# Designing a minibinder for the Prp protease: a round-by-round walk along the interface

The target is Prp, the ribosomal processing cysteine protease, here from Spiroplasma (the chain may be one domain of it). In bacteria that have it, Prp trims the front end of a ribosomal protein. The binder is an 82-residue helical minibinder. Every structure and every effect on binding described here comes from computation; nothing was measured.

Target sequence: MIIAEFVYVDKTINNFNVRGHANFDNYGKDIVCSAVTGIVSGALNAFDSLYNDCFKIDVKTNKISVNILKNTKEVSILLNFLLIQLETISTQYPENFIIKKVGE

Starting binder, the first template: SEPTFTIEELRDILSRYLGFRVDVMRELERRAGGRESRRFRLSEVVRILEEAFVRFVAGMTPRAAALYREAADELIEQMRNQ

The site is mixed. Target Phe24, Cys33, Leu44, Ile57, Val59 and Ile64 offer nonpolar surface. Around them sit positive charges (Arg19, Lys29, Lys60, Lys63), two acids (Asp30, Asp48) and polar groups such as Ser41, Asn45 and Thr61. The binder's helix 1 and the loop after it face target residues 19 to 24 and 61 to 64. Helix 2 faces Tyr27 to Cys33, helix 3 reaches Thr37 and Ser41, and helix 4 runs along Leu44, Asp48, Ile57 and Val59.

Each round changes the current template, which is replaced only when a variant is predicted to be better.

## The loop after helix 1, and arginine 21

The first round combines tyrosine 17 to asparagine, glycine 59 to histidine and glutamate 74 to leucine. It brings a large predicted loss, so the template stands. In the template, binder Tyr17 and Glu74 both rest against target Thr61, and the backbone of Gly59 hydrogen-bonds to target Asn45. The variant yields no reliable complex, so its new contacts can't be read and no single substitution can be blamed.

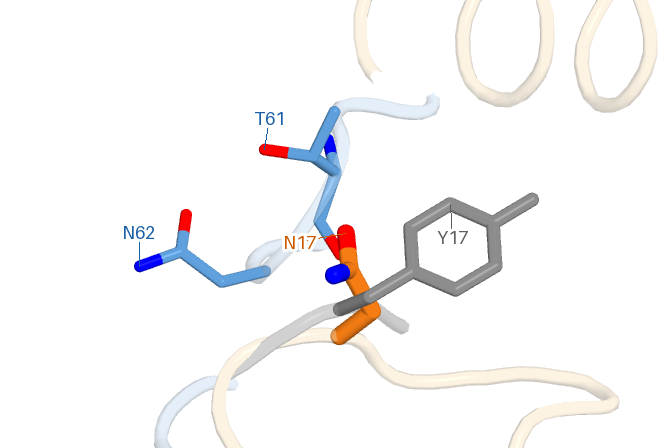
Close-up of tyrosine 17 to asparagine, old side chain gray and new one orange, with target Thr61 and Asn62 in blue. These views use one predicted model apiece and draw its polar contacts as dashes; only those that persist from model to model count as bonds in the text.

Next come tyrosine 17 to leucine, arginine 21 to leucine and alanine 64 to tyrosine, together. The result is again a large predicted loss, and the starting design remains the template. Binder Arg21, on helix 2, hydrogen-bonds through its side chain to the backbone of target Gly20 and lies against Ala22, Phe24 and Cys33. Ala64, on helix 4, only grazes Asn45 and Asp48. Here too the model can't place the variant dependably, which leaves the cause open.

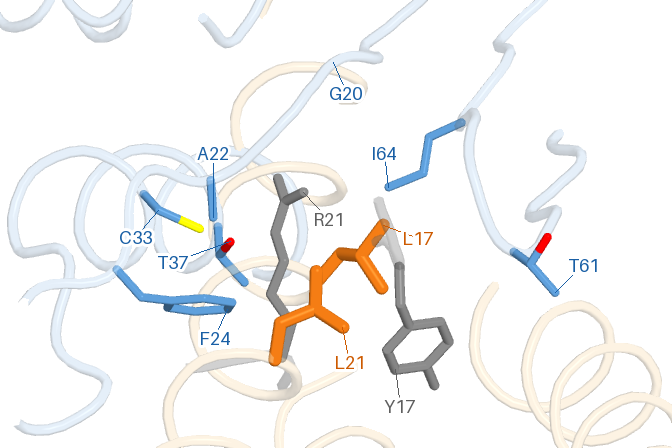
Arginine 21 to leucine and tyrosine 17 to leucine, laid onto the earlier design's pose, with target Gly20, Ala22, Phe24, Cys33, Thr37, Thr61 and Ile64.

Arginine 21 to isoleucine is then tried alone: a large predicted loss, and the template is kept. Ile21 holds on to target Phe24 but gives up the hydrogen bond to Gly20 and the contacts with Ala22 and Cys33. A likely reason is that isoleucine is shorter and wholly nonpolar, so it can't replace both the reach and the polar contact of arginine.

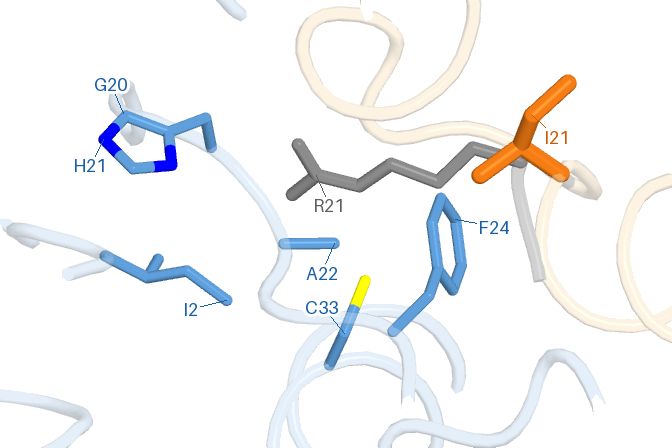
Close-up of arginine 21 to isoleucine, with target Ile2, Gly20, His21, Ala22, Phe24 and Cys33.

## Helix 1 and the middle of helix 4

This round joins arginine 16 to serine, alanine 64 to isoleucine and glutamate 70 to serine. It gives a predicted gain, and the triple variant becomes the new template. Arg16 lay against target His21, while Ser16 sits only loosely near Gly20, Thr61 and Asn62. Ile64 now fills in against Leu44, Asp48 and Ile57, where alanine made little contact. Residue 70 has no steady partner in either form. The added nonpolar contact at 64 is a plausible source of the gain, but the three changes came together. Glu74 also picks up hydrogen bonds to target Thr61.

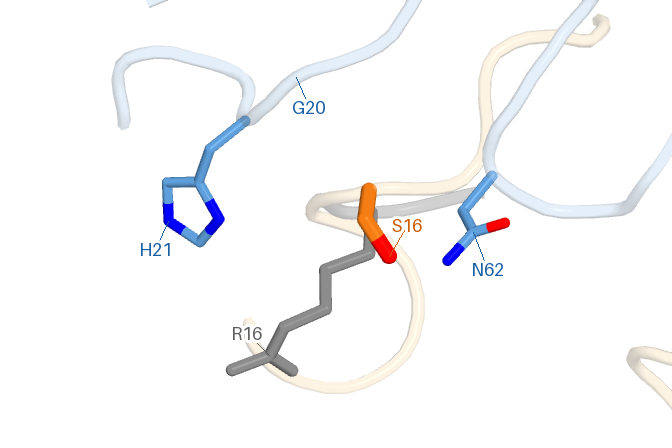
Close-up of arginine 16 to serine, with target Gly20, His21 and Asn62.

On the new template, serine 15 to threonine, arginine 63 to lysine and glutamate 74 to proline are combined, for a predicted loss. The template doesn't change. Thr15 keeps the backbone pairing with target Ala22 but trades Phe24 for His21. Lys63 retains the salt bridge with target Asp48, as expected from its matching charge. Pro74 loses both hydrogen bonds to Thr61, perhaps the costliest of the three changes, since proline's side chain can't form them.

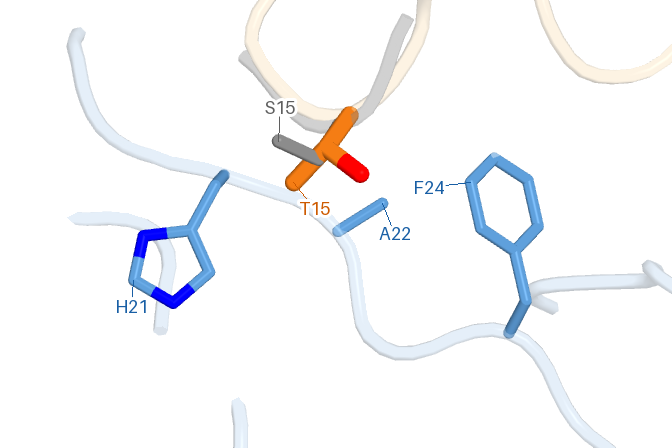
Close-up of serine 15 to threonine, with target His21, Ala22 and Phe24.

Phenylalanine 56 to tyrosine, tyrosine 68 to phenylalanine and glutamate 74 to glutamine follow as a set. This is another predicted loss, and the template stays put. Tyr56 swaps its packing on target Thr37 and Ser41 for a hydrogen bond to Ser41. Phe68 keeps Leu44 and Val59 but leaves Ser41. Gln74 lacks glutamate's charge and loses its hydrogen bonds to Thr61, which may contribute, though the set doesn't show which change matters.

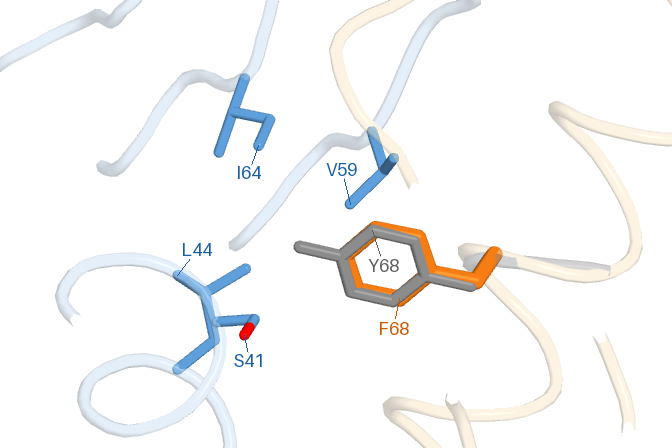
Close-up of tyrosine 68 to phenylalanine, with target Ser41, Leu44, Val59 and Ile64.

A further set holds arginine 11 to glutamine, serine 15 to asparagine and isoleucine 64 to proline. The outcome is a predicted loss, so nothing is carried forward. Gln11 moves closer to target Phe24, and Asn15 keeps its backbone pairing with Ala22 while shifting from Phe24 to His21. Pro64 keeps Asp48 but drops Leu44 and Ile57. Proline is smaller than isoleucine and tends to disturb a helix, so position 64 is a reasonable suspect, not a proven one.

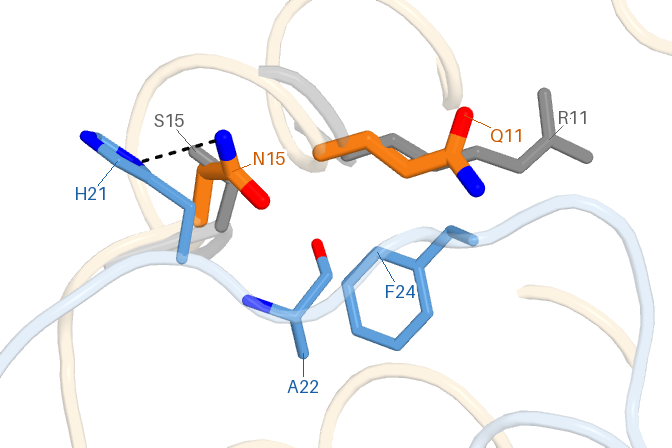
Close-up of serine 15 to asparagine and arginine 11 to glutamine, with target His21, Ala22 and Phe24.

## Tyrosine 68 and arginine 21, one at a time

Tyrosine 68 to phenylalanine now appears on its own, and the prediction is a tie. The template keeps its tyrosine. Phe68 loses target Ser41, holds Leu44 and Val59, and adds Ile64. The aromatic ring seems to do most of the work here, with the hydroxyl adding little. This also suggests that the earlier set containing the same change lost ground because of its other members or their combination.

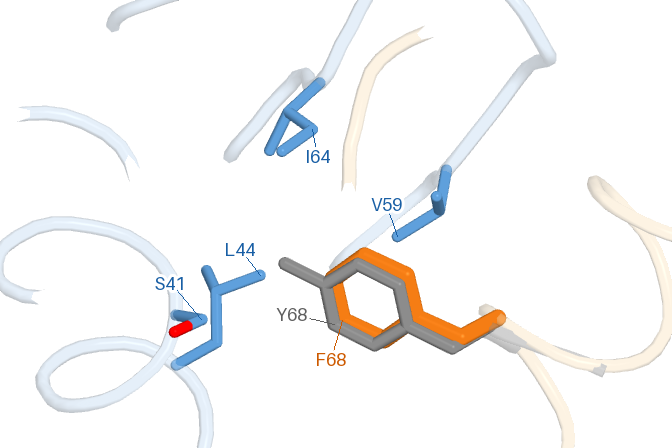
Close-up of tyrosine 68 to phenylalanine as a single change, with target Ser41, Leu44, Val59 and Ile64.

Arginine 21 to tryptophan, also alone, comes out level with the template in the prediction and isn't adopted. In the current template Arg21 touches target Ala22 and forms a salt bridge with Asp30. Trp21 abandons both and merely brushes Thr61. Some contacts appear in helix 2, and Glu74 loses its hydrogen bonds to Thr61. These contacts don't explain the tie. They do warn against treating the Glu74 hydrogen bonds as decisive by themselves.

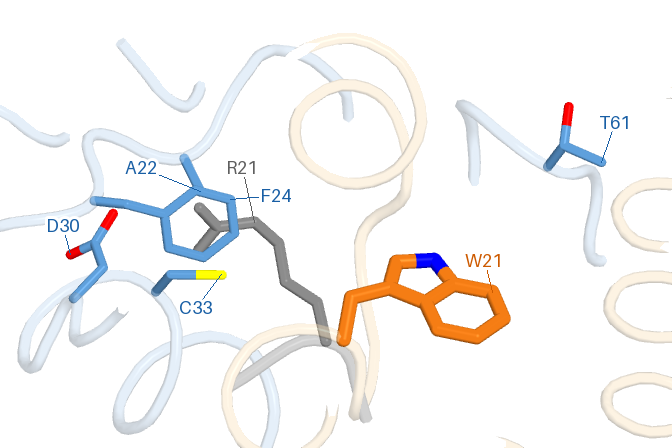
Close-up of arginine 21 to tryptophan, with target Ala22, Phe24, Asp30, Cys33 and Thr61.

## The loop before helix 4, and isoleucine 64

Aspartate 12 to leucine, tyrosine 17 to glutamine and threonine 61 to asparagine make up this round, which ends in a predicted loss. The template is unchanged. Binder Asn61 holds its hydrogen bonds to target Asn45 and Asp48 and adds one to Ser49, so it looks well tolerated in the model. Leu12 has no lasting partner, and neither does Gln17, which leaves target Thr61. Losing the aromatic ring at 17 may hurt, but the set can't confirm it.

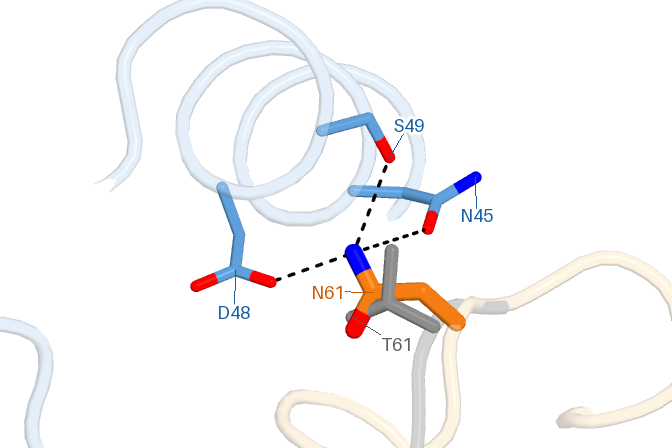
Close-up of threonine 61 to asparagine, with target Asn45, Asp48 and Ser49.

Isoleucine 64 to lysine is a single substitution, with a large predicted loss; isoleucine stays. Lys64 gains hydrogen bonds to target Asn45 and to the backbone of Ser41, and still touches Leu44. It loses Asp48 and Ile57, and binder Gly59 and Thr61 lose their backbone hydrogen bonds to Asn45. A charged side chain probably fits poorly where a nonpolar one was packed, and its new polar contacts don't make up for that.

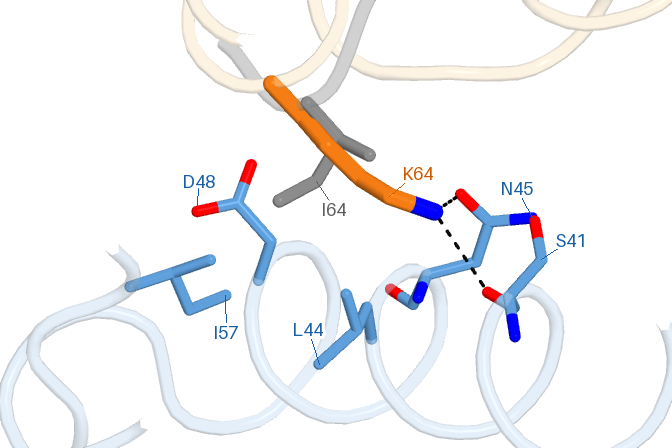
Close-up of isoleucine 64 to lysine, with target Ser41, Leu44, Asn45, Asp48 and Ile57.

## Helix 4 against the nonpolar strand

Arginine 11 to leucine, tyrosine 68 to glutamine and alanine 71 to glutamine go in together, for a large predicted loss and no new template. Leu11 gains target Phe24 and Tyr27, and Gln71 adds side-chain hydrogen bonds to the backbones of Lys60 and Thr61. Gln68, however, loses Leu44 and has only faint contact with Ser41 and Val59. Replacing an aromatic ring with a polar chain is the likeliest weakness, though the set doesn't isolate it.

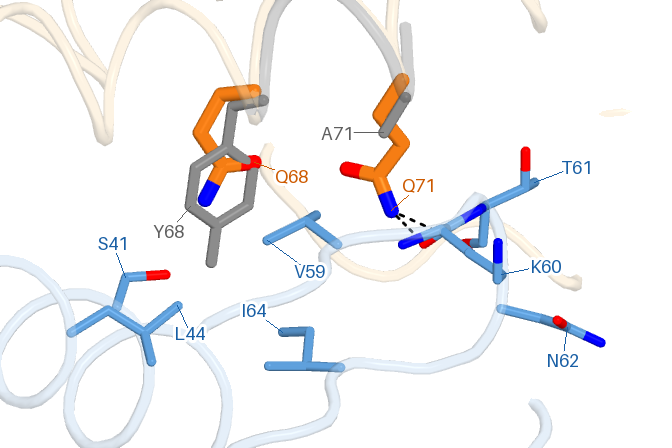
Close-up of alanine 71 to glutamine and tyrosine 68 to glutamine, with target Ser41, Leu44, Val59, Lys60, Thr61, Asn62 and Ile64.

## Serine 16 and the buried side of helix 2

Serine 16 to threonine, made alone, changes nothing of note in the prediction, and serine remains. Thr16 settles against target Asn62, which serine only approached. Elsewhere, Glu74 and the backbone of Ala71 lose their hydrogen bonds to target Thr61. The two side chains are both small and polar, which fits the tie.

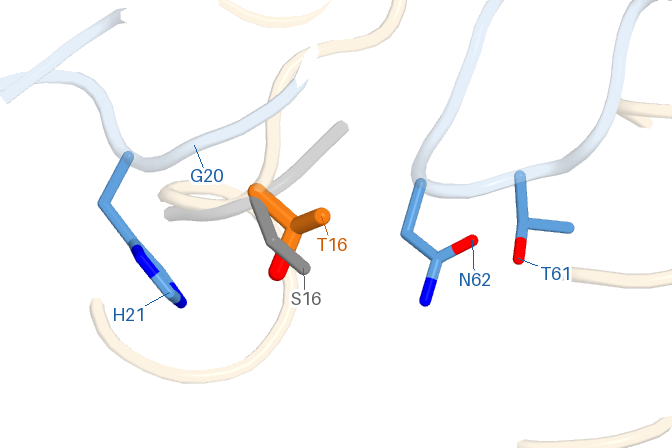
Close-up of serine 16 to threonine, with target Gly20, His21, Thr61 and Asn62.

Arginine 11 to isoleucine, valine 22 to lysine and threonine 61 to isoleucine form the next set. It suffers a large predicted loss, and the template holds. Ile11 gains target Phe24. Lys22 loses Cys33 and only skirts Ser34. Binder Ile61 keeps its backbone hydrogen bond to Asn45 but, being nonpolar, can't keep the one to Asp48. Either of the last two changes could be responsible.

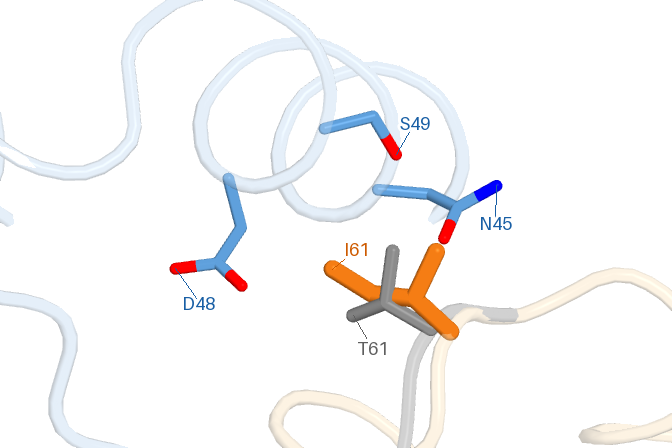
Close-up of threonine 61 to isoleucine, with target Asn45, Asp48 and Ser49.

Arginine 21 to leucine, valine 22 to histidine and leucine 67 to alanine are tried as a trio, again with a large predicted loss. The template is retained. Before the change, Val22 sits on target Cys33 and Leu67 covers Ile57 and Val59. The variant has no trustworthy modelled complex, so the contacts can't say which change does the damage.

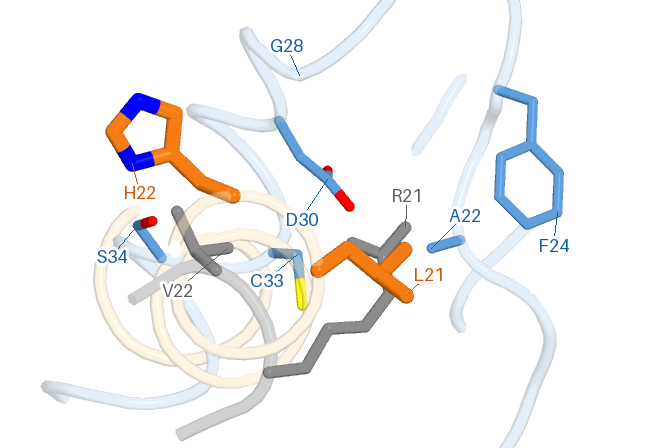
Arginine 21 to leucine and valine 22 to histidine, laid onto the earlier design's pose, with target Ala22, Phe24, Gly28, Asp30, Cys33 and Ser34.

## Helix 4 again, with its neighboring loops

Methionine 60 to tyrosine, leucine 67 to methionine and tyrosine 68 to lysine are joined here. The prediction is a large loss, and the template is untouched. Tyr60 keeps target Asn45 and adds Ser41, while Met67 still covers Ile57 and Val59. Lys68 makes a hydrogen bond to Ser41 but leaves nonpolar Leu44 and Val59. That exchange of an aromatic ring for a charge is the most visible cost.

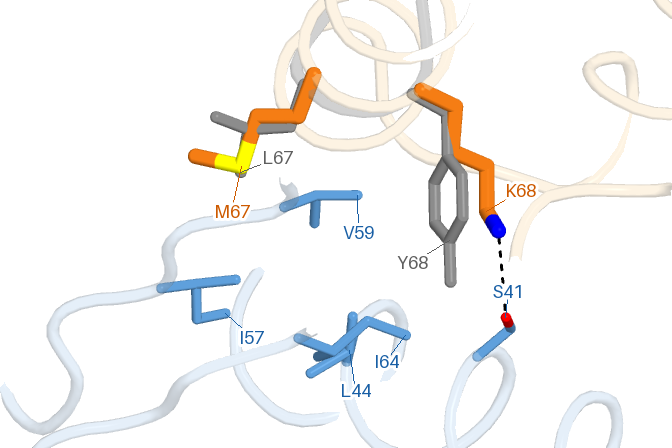
Close-up of tyrosine 68 to lysine and leucine 67 to methionine, with target Ser41, Leu44, Ile57, Val59 and Ile64.

Tyrosine 17 to arginine, arginine 63 to proline and leucine 67 to tyrosine come next, bringing a large predicted loss and no change of template. Arg17 gains hydrogen bonds to target Gly20 and Thr61, and Tyr67 keeps Ile57 and Val59 while adding a hydrogen bond to the backbone of Ile57. Pro63 still touches Asp48 but, without a charge, loses the salt bridge, which may outweigh the gains.

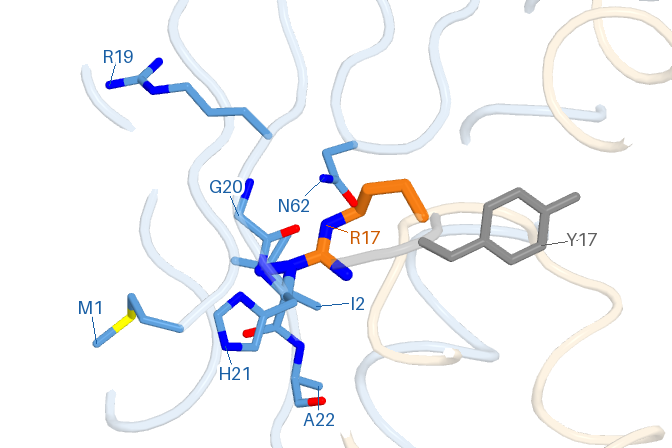
Close-up of tyrosine 17 to arginine, with target Met1, Ile2, Arg19, Gly20, His21, Ala22 and Asn62.

## Position 18, beside the target's edge

Leucine 18 to isoleucine is tested alone and gives a predicted gain, so it joins the template. Both side chains touch target Val18, Arg19 and Asn62, and both keep the backbone pairing with Thr61. Ile18 also packs on Thr61, Lys63 and Ile64, while a backbone hydrogen bond to Thr37 disappears. Size and polarity are nearly equal, so the difference probably lies in shape and the broader contact it allows.

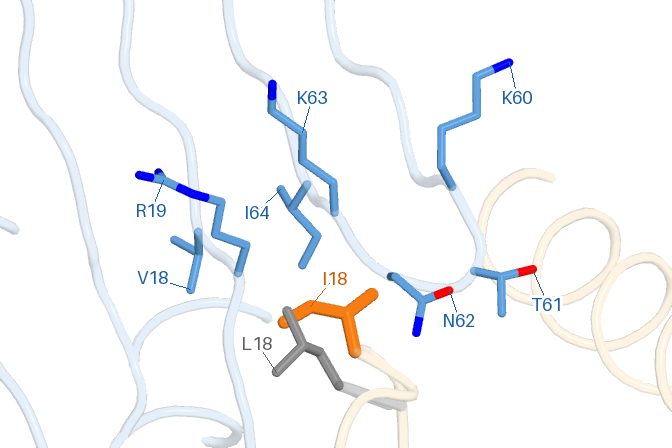
Close-up of leucine 18 to isoleucine, with target Val18, Arg19, Lys60, Thr61, Asn62, Lys63 and Ile64.

## The end of helix 2, with positions 60 and 74

Glutamate 29 to proline, methionine 60 to isoleucine and glutamate 74 to phenylalanine are combined on that template, and the result is a large predicted loss. The template keeps its residues. Pro29 holds target Tyr27 but loses Asn26 and Gly28. Ile60 still meets Asn45. Phe74 can't make glutamate's hydrogen bonds to Thr61 and hardly reaches it. The losses at 29 and 74 both fit the result, and their shares are unknown.

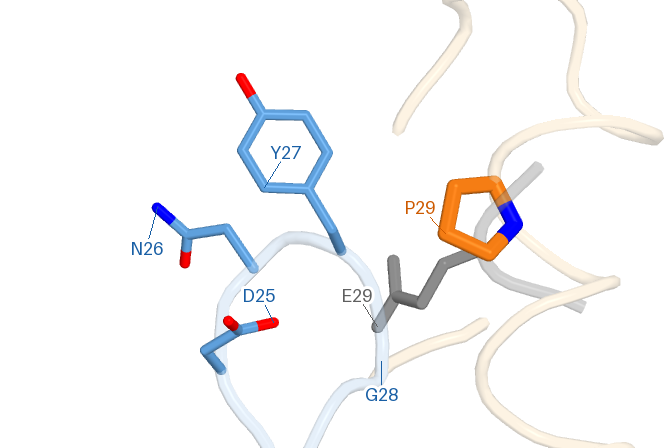
Close-up of glutamate 29 to proline, with target Asp25, Asn26, Tyr27 and Gly28.

## The best design, and what this target wants

The overall best is the starting binder with arginine 16 to serine, alanine 64 to isoleucine, glutamate 70 to serine and leucine 18 to isoleucine. Its predicted gain over the start is large, and its modelled interface is confident.

Final binder: SEPTFTIEELRDILSSYIGFRVDVMRELERRAGGRESRRFRLSEVVRILEEAFVRFVAGMTPRIAALYRSAADELIEQMRNQ

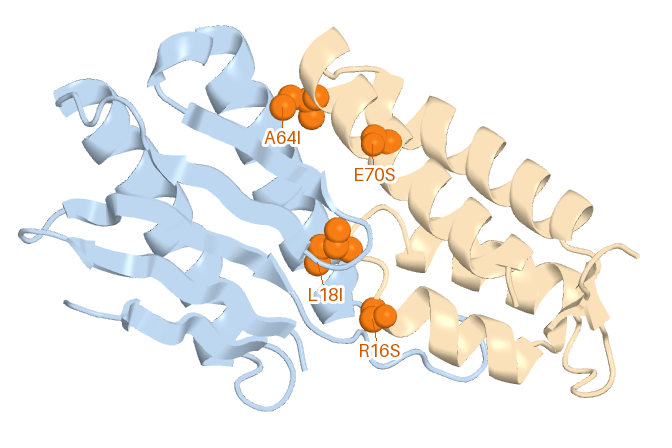
The whole final complex, target pale blue and binder pale orange, with the side chains that differ from the start as orange spheres.

The predictions favor a nonpolar side chain at binder position 64, against target Leu44 and Ile57. Lysine alone is costly there, and proline appears only in a losing set. Position 18 favors isoleucine over leucine beside target Thr61 to Ile64. Position 68 wants an aromatic ring over Leu44 and Val59: tyrosine and phenylalanine tie, while glutamine and lysine occur only in losing sets. Leucine at 67 covers Ile57 and Val59 well, but its replacements were never tested alone.

Polar contacts matter at the edges. Arginine at 21 is a sound choice near Gly20 and Asp30; isoleucine is clearly worse, yet tryptophan ties, so charge isn't strictly required. A positive charge at 63 suits target Asp48, and lysine preserves that salt bridge in the model. Small polar residues, serine or threonine, serve equally at 16.

Other advice is more tentative. Keeping tyrosine at 17, valine at 22 and glutamate at 74 is prudent, because every replacement there sits in a losing set, though never alone. Above all, the predictions advise against putting charge into the nonpolar patch, or proline into the helices, for the sake of a few new contacts.